The target is a GIY-YIG nuclease family protein from Microbacterium.

Target sequence: MPYTYMLRCSDGTLYVGSTVDLDRRLAQHQAGEGAAYTKRRRPVELFWAGEFERIDEAFAWEKRLQGWSHAKREAFAAGGLDAVVGWSARQRRLDRAPVDDRDEREETG

Starting nanobody, numbered sequentially along the chain: QVQLQESGGGLVQAGGSLRLSCAASGYIGRIILTGWYRQAPGKEREFVAAITRSGNTNYADSVKGRFTISRDNAKNTVYLQMNSLKPEDTAVYYCAALDVRIGGSQRYWGQGTQVTVSS

Here is the predicted structure of the unmutated complex.
Amino acid sequence: MPYTYMLRCSDGTLYVGSTVDLDRRLAQHQAGEGAAYTKRRRPVELFWAGEFERIDEAFAWEKRLQGWSHAKREAFAAGGLDAVVGWSARQRRLDRAPVDDRDEREETG
Amino acid sequence: QVQLQESGGGLVQAGGSLRLSCAASGYIGRIILTGWYRQAPGKEREFVAAITRSGNTNYADSVKGRFTISRDNAKNTVYLQMNSLKPEDTAVYYCAALDVRIGGSQRYWGQGTQVTVSS
Repeated sequence: MPYTYMLRCSDGTLYVGSTVDLDRRLAQHQAGEGAAYTKRRRPVELFWAGEFERIDEAFAWEKRLQGWSHAKREAFAAGGLDAVVGWSARQRRLDRAPVDDRDEREETG
Repeated sequence: QVQLQESGGGLVQAGGSLRLSCAASGYIGRIILTGWYRQAPGKEREFVAAITRSGNTNYADSVKGRFTISRDNAKNTVYLQMNSLKPEDTAVYYCAALDVRIGGSQRYWGQGTQVTVSS
């Protein structure tokens, strides 16, 4: 079963990936055999996951989530697609908190 | 809907042991991970331990070697064996389960059980 997933890292950041075997991939991340990013930020916690019928669908979602800000990833994990509909317009109306004006450019992978 | 019920908390002296239980009921067939978190007064909730459906375990560094998480699938119950308890382990312990479906997941929480380690 293909999955897209997010790991909460020890520094509070979210790592995004996709896999056909979530249990094996999570074990790899915990052993420091997953990615350089997560190896340095262990322990990691499975924060969110979604099942998909095809691996290319899960991969497309991985790339989409990697393009989002951490705040948008958090909102999506908590409230699904409904929480992120109109996200950019809402952030402009809220006169963006002093996180930075680079939020439209701060998407990390 | 998933319901989680913790039990096994209490008062214990430093160096002692407790076993916490988390019984799951409801639509539990989509739970892929169950874990324990704890929250001491004035602190944020912190991760303690988790076990996946396949039995893979993960621990916070502060409890590694002292705490053991395990599961009894027949009873739909996850256990946290806590040995060599210290006063800094004093907290409310919460069971949490991650329910994964097409396109997303939902985390469920129990109501918590108090663990107090004296002296």

All structures and binding outcomes here are predictions, with no experimental measurements behind them.

## Variant 1: positions 56 and 107

Asn56Trp in CDR2 and Arg107Phe in CDR3 make predicted binding much weaker than in the starting design, which remains the parent. Binder Asn56 hydrogen-bonds to the backbone of target Asp23, while binder Arg107 forms a salt bridge with target Glu45 and a hydrogen bond to the Leu46 backbone. The variant cannot be placed reliably on the target. The aromatic rings probably fail to replace these polar contacts, though their effects cannot be separated.

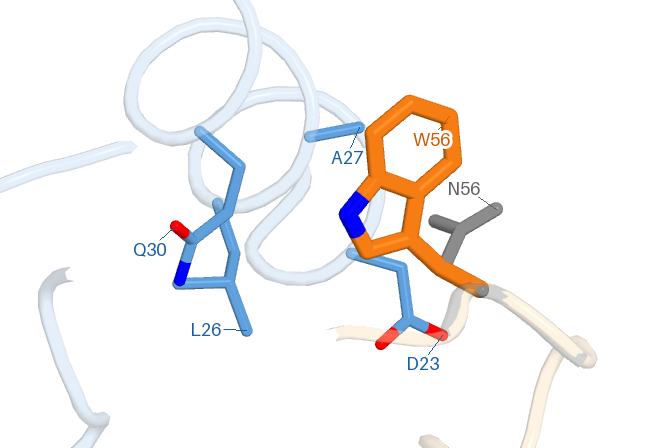
Asn56Trp laid onto the parent's pose, with the old side chain gray, the new one orange, and target Asp23, Leu26, Ala27 and Gln30 blue. These views use one predicted model apiece and draw its polar contacts as dashes; the text goes by what most predictions agree on, which may be fewer bonds.

## Variant 2: positions 33 and 54

With Leu33Glu in CDR1 and Ser54Gly in CDR2, predicted binding is stronger, and this variant becomes the parent. Binder Glu33 rests against target Leu46, as leucine did. The hydrogen bond from binder Ser54 to target Asp23 gives way to one from the Gly54 backbone, and binder Ile102 loses its packing against target Glu51. Glycine may help the loop present its backbone to the aspartate, but either change could account for the gain.

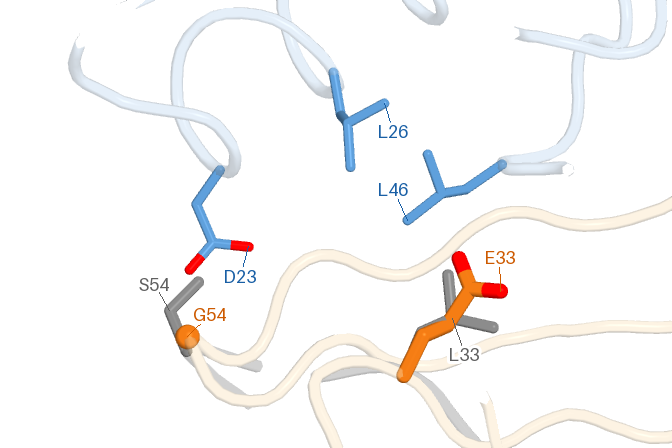
Leu33Glu and Ser54Gly beside target Asp23, Leu26 and Leu46.

## Variant 3: positions 33 and 53

Glu33Trp and Arg53Leu leave predicted binding about the same, and neither is kept. Binder Trp33 still lies against target Leu46, and binder residue 53 only grazes the target in either form. Elsewhere, binder Leu98 gains packing against target Phe47 and binder Arg107 recovers its salt bridge with target Glu45, while binder Val100 loses its packing against target Tyr3. These shifts may offset one another.

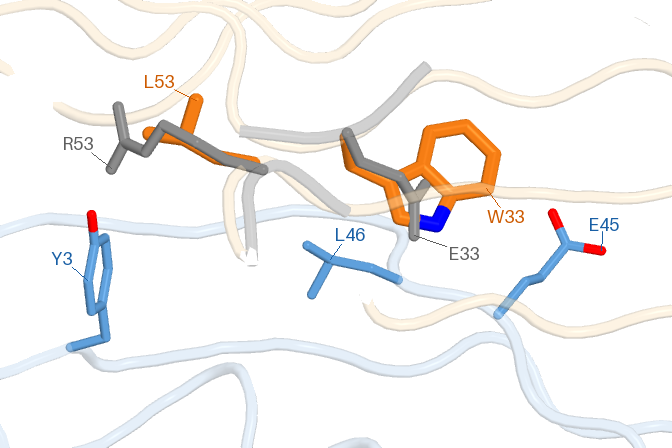
Glu33Trp and Arg53Leu with target Tyr3, Glu45 and Leu46.

## Variant 4: positions 104 and 107

Predicted binding is far weaker when Gly104Pro and Arg107Ser enter CDR3. In the parent, binder Gly104 skims the target strand at Trp48, Ala49 and Gly50, and binder Arg107 hydrogen-bonds to the backbone of target Leu46. No dependable pose emerges for the variant. Proline may distort the loop where it runs alongside the strand, and serine is probably too short to reach arginine's partner.

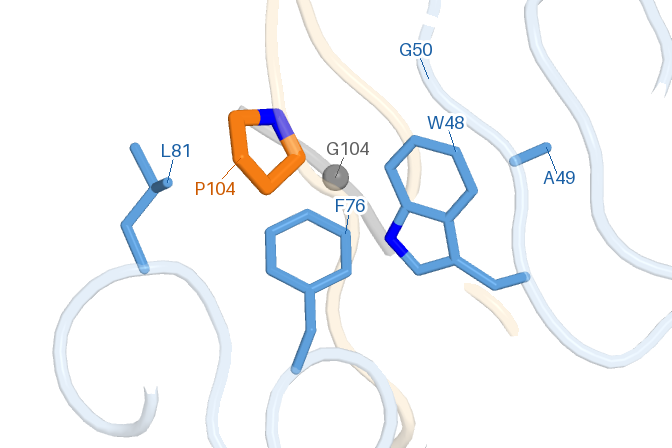
Gly104Pro near target Trp48, Ala49, Gly50, Phe76 and Leu81.

## Variant 5: positions 30 and 104

Arg30Tyr with Gly104Arg gives much weaker predicted binding. Tyrosine lacks the charge for the salt bridge between binder Arg30, in CDR1, and target Glu51. At binder position 104, a long side chain replaces a glycine lying close to the target strand. Lost charge pairing and crowding are both plausible causes, but the modelled complex is too uncertain to distinguish them.

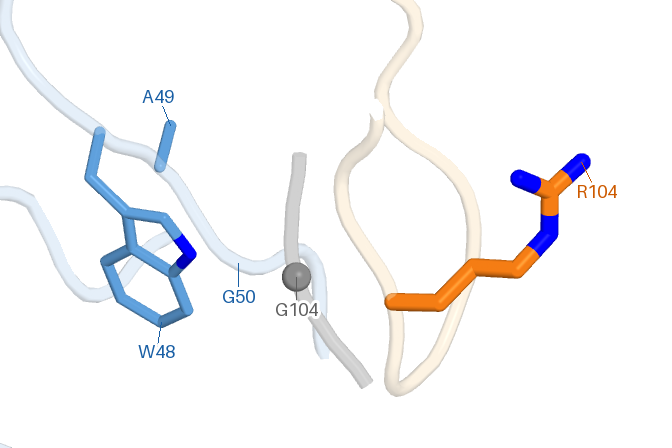
Gly104Arg alongside target Trp48, Ala49 and Gly50.

## Variant 6: positions 52 and 104

Combining Thr52Asn and Gly104Asn also makes predicted binding far weaker. Binder Thr52, in CDR2, hydrogen-bonds to target Asp23. Asparagine can donate such a bond too, but with a different reach, and the variant's contacts cannot be assigned with confidence. Proline, arginine and asparagine at binder position 104 have all accompanied large losses, suggesting a need for glycine's small size or flexibility, although each comes with a second change.

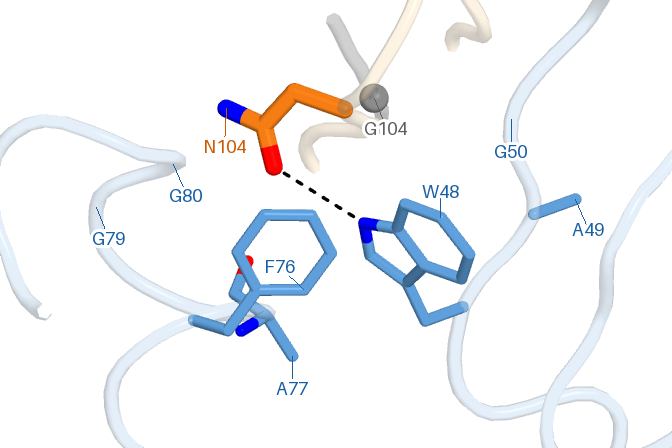
Gly104Asn among target residues including Trp48, Ala49, Gly50 and Phe76.

## Variant 7: positions 33 and 105

For Glu33Phe with Ser105Val, predicted binding is much weaker. In the parent, binder Glu33 meets target Leu46, while binder Ser105 sits against target Ala49, pairing backbone to backbone and also bonding to that backbone through its hydroxyl. Valine removes the hydroxyl and adds a branch close to the main chain. That is a plausible cause, but without a reliable pose or a separate test, phenylalanine cannot be excluded.

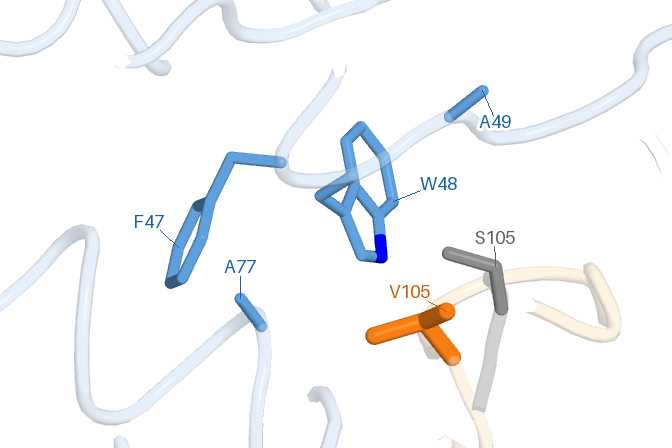
Ser105Val with target Phe47, Trp48, Ala49 and Ala77.

## Variant 8: positions 33 and 98

Glu33Arg and Leu98Val together yield far weaker predicted binding. Both original binder residues press against target Leu46, one from CDR1 and the other from CDR3. The shorter valine may leave that leucine less well covered, while arginine adds length and reverses the charge beside it. Both explanations are tentative, since the variant has no well-defined placement.

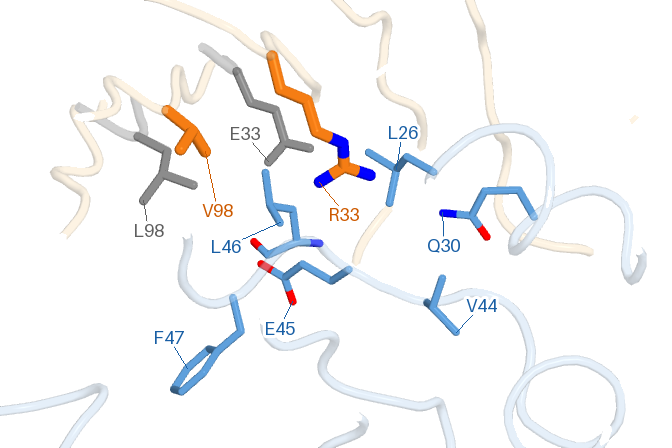
Glu33Arg and Leu98Val around target Leu46, with Leu26, Gln30, Val44, Glu45 and Phe47.

## Variant 9: positions 31 and 58

Predicted binding is essentially unchanged by Ile31Val and Asn58Thr, so the parent stays. Binder residue 31 has no persistent target contact in either form. Binder Asn58 lies against target Gln30 and hydrogen-bonds to the backbone of target Val44. Threonine keeps the packing and bonds to Gln30 instead, so one polar contact may compensate for the other.

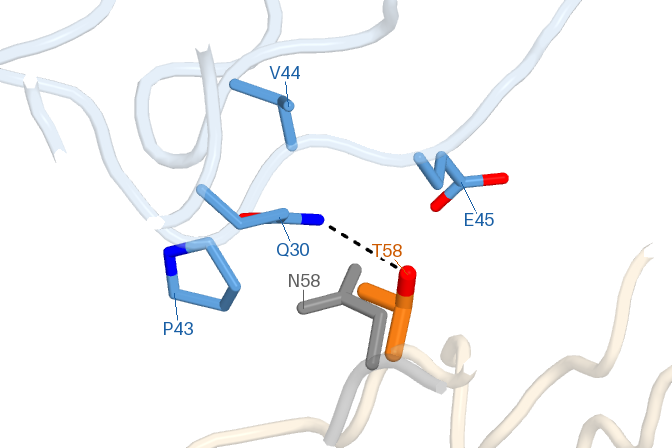
Asn58Thr beside target Gln30, Pro43, Val44 and Glu45.

## Variant 10: position 107

Arg107Tyr alone makes predicted binding much weaker. The parent's arginine hydrogen-bonds to the backbone of target Leu46, next to the acidic Glu45, whereas the variant finds no convincing pose. A rigid, neutral ring seems a poor substitute for a flexible, positively charged donor here. This isolated change suggests that losing binder Arg107 also contributes to the losses in variants 1 and 4.

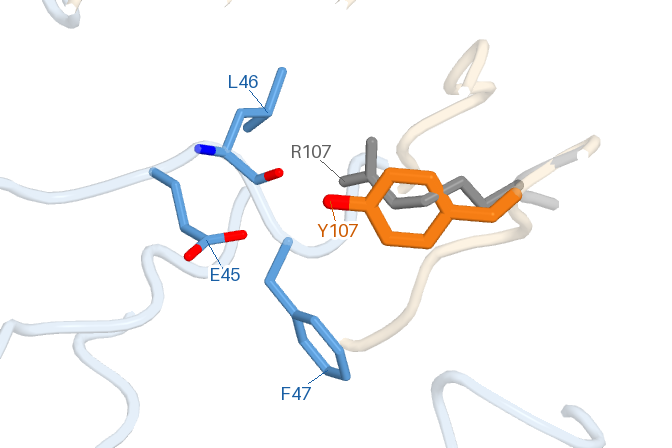
Arg107Tyr laid onto the parent's pose, with target Glu45, Leu46 and Phe47.

## Variant 11: positions 103 and 105

With Gly103Met and Ser105Trp, predicted binding is far weaker. In the parent, binder Gly103 lightly brushes target Trp48 and Phe76, and binder Ser105 is hydrogen-bonded to target Ala49. The variant's position on the target is unresolved. Its bulky side chains may keep CDR3 from approaching the strand, and the serine hydroxyl is again missing.

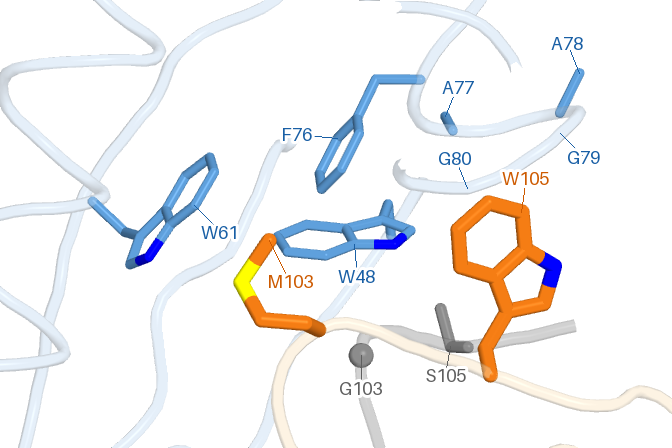
Ser105Trp and Gly103Met with target residues including Trp48, Trp61, Phe76 and Ala77.

## Variant 12: positions 33 and 100

Pairing Glu33Ile with Val100Phe leads to much weaker predicted binding. Binder Glu33 contacts target Leu46 in the parent, and binder Val100 fits against target Tyr3. Phenylalanine may be too large for the space valine occupies. However, the variant gives no trustworthy contacts, and isoleucine may share responsibility.

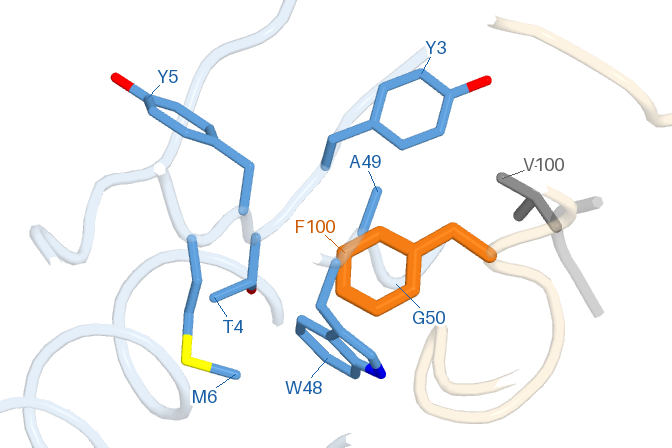
Val100Phe laid onto the parent's pose, near target residues including Tyr3, Tyr5, Trp48 and Ala49.

## Variant 13: position 103

The single change Gly103Ala makes predicted binding weaker. Like glycine, binder Ala103 grazes target Trp48 and Phe76, and it also comes just within reach of target Gly50, Glu51 and Phe52. These marginal contacts do not explain the loss. Even a methyl group may disturb the backbone shape that suits this strand.

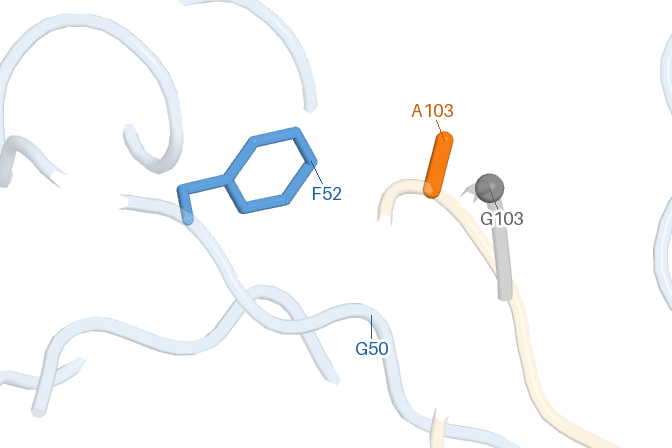
Gly103Ala next to target Gly50 and Phe52.

## Variant 14: position 33

Glu33Thr gives stronger predicted binding and is carried into a new parent. Binder Thr33 rests against target Leu46 as glutamate did, and binder Ile102 regains its packing against target Glu51. A compact, neutral residue may be easier to bury beside leucine than a carboxylate. Removing the charge is not always enough, since the variant with bulky Trp33 shows no gain, and the local contacts leave the reason open.

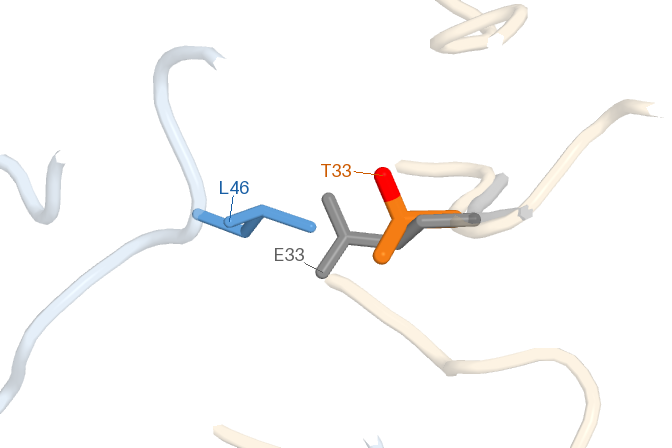
Glu33Thr beside target Leu46.

## Variant 15: positions 58 and 105

With Asn58His and Ser105Met, predicted binding is much weaker than in the new parent. Both original binder side chains hydrogen-bond to the target backbone, Asn58 at Val44 and Ser105 at Ala49, and the variant cannot be positioned with confidence. Histidine may fit poorly beside target Gln30, where the smaller threonine is tolerated. Methionine, like valine and tryptophan before it, cannot supply serine's hydroxyl.

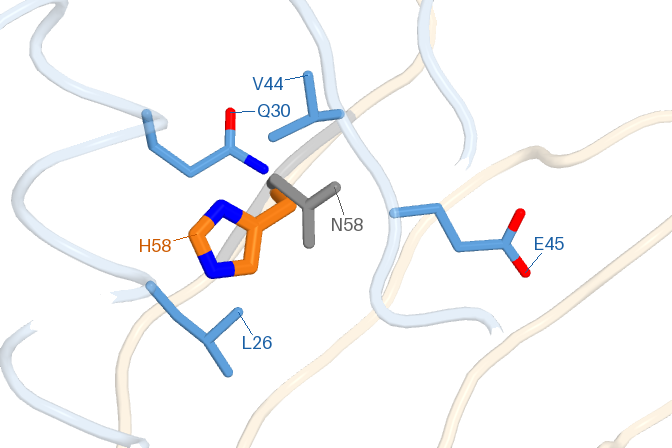
Asn58His laid onto the parent's pose, with target Leu26, Gln30, Val44 and Glu45.

## Variant 16: positions 32 and 102

Ile32Phe in CDR1 and Ile102Arg in CDR3 make predicted binding stronger, and both are kept. In the parent, binder Ile32 only skims target Tyr3, Leu22 and Leu46. The larger phenylalanine packs against Leu22 and Asp23 on a target helix and Leu46 on the strand. Binder residue 102 exchanges packing against target Glu51 for packing and a salt bridge with target Glu53, in a loop. Covering nonpolar surface and pairing opposite charges could both help, though neither change is tested alone.

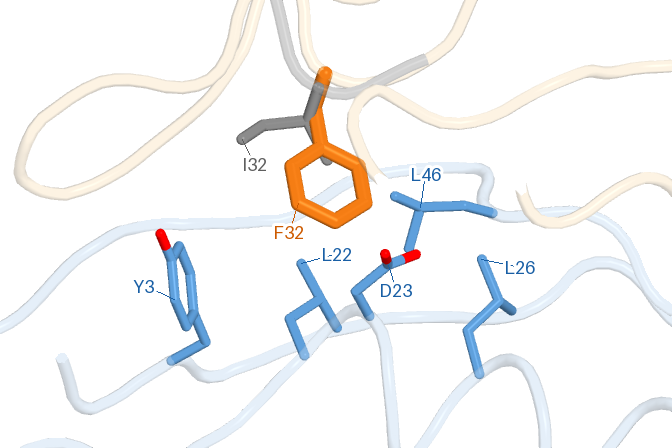
Ile32Phe among target Tyr3, Leu22, Asp23, Leu26 and Leu46.

## The resulting interface

Variant 16 is the best design overall, with far stronger predicted binding than the start and a confidently modelled interface. It carries Ile32Phe, Leu33Thr (by way of glutamate), Ser54Gly and Ile102Arg.

Final sequence: QVQLQESGGGLVQAGGSLRLSCAASGYIGRIFTTGWYRQAPGKEREFVAAITRGGNTNYADSVKGRFTISRDNAKNTVYLQMNSLKPEDTAVYYCAALDVRRGGSQRYWGQGTQVTVSS

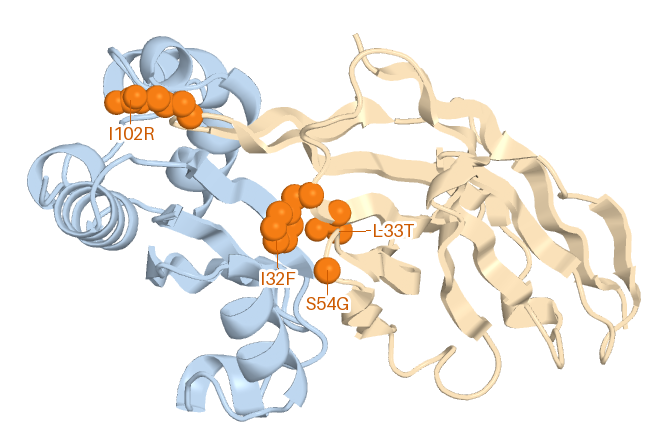
The whole final complex, with the target pale blue, the binder pale orange and the side chains that differ from the start as orange spheres.

The predictions favor a binder whose CDR3 backbone pairs with the target strand, joining binder Arg101 and Gly103 to target Glu51, and binder Ser105 to target Ala49. Glycine is preferred at binder position 103 and probably at 104, with a small hydroxyl-bearing residue at 105. Arginines suit the flanks, where binder Arg102 reaches target Glu53 and binder Arg107 bonds to the backbone of target Leu46 and Phe47.

Nonpolar packing appears to depend on size. Binder Phe32 and Leu98 cover target Leu46, binder Val100 meets target Tyr3 and Ala49, and threonine is favored over glutamate at binder position 33. Small CDR2 residues supply hydrogen bonds, from Thr52, Gly54 and Asn56 to target Asp23, and from Asn58 to the backbone of target Val44. The binder's framework residues Tyr37 and Phe47, never varied, lie against target Glu45.

The predictions argue most directly against replacing binder Arg107 with an aromatic residue or enlarging Gly103. Paired changes also caution against adding a side chain at binder position 104, removing the Ser105 hydroxyl, shortening Leu98 or enlarging Val100.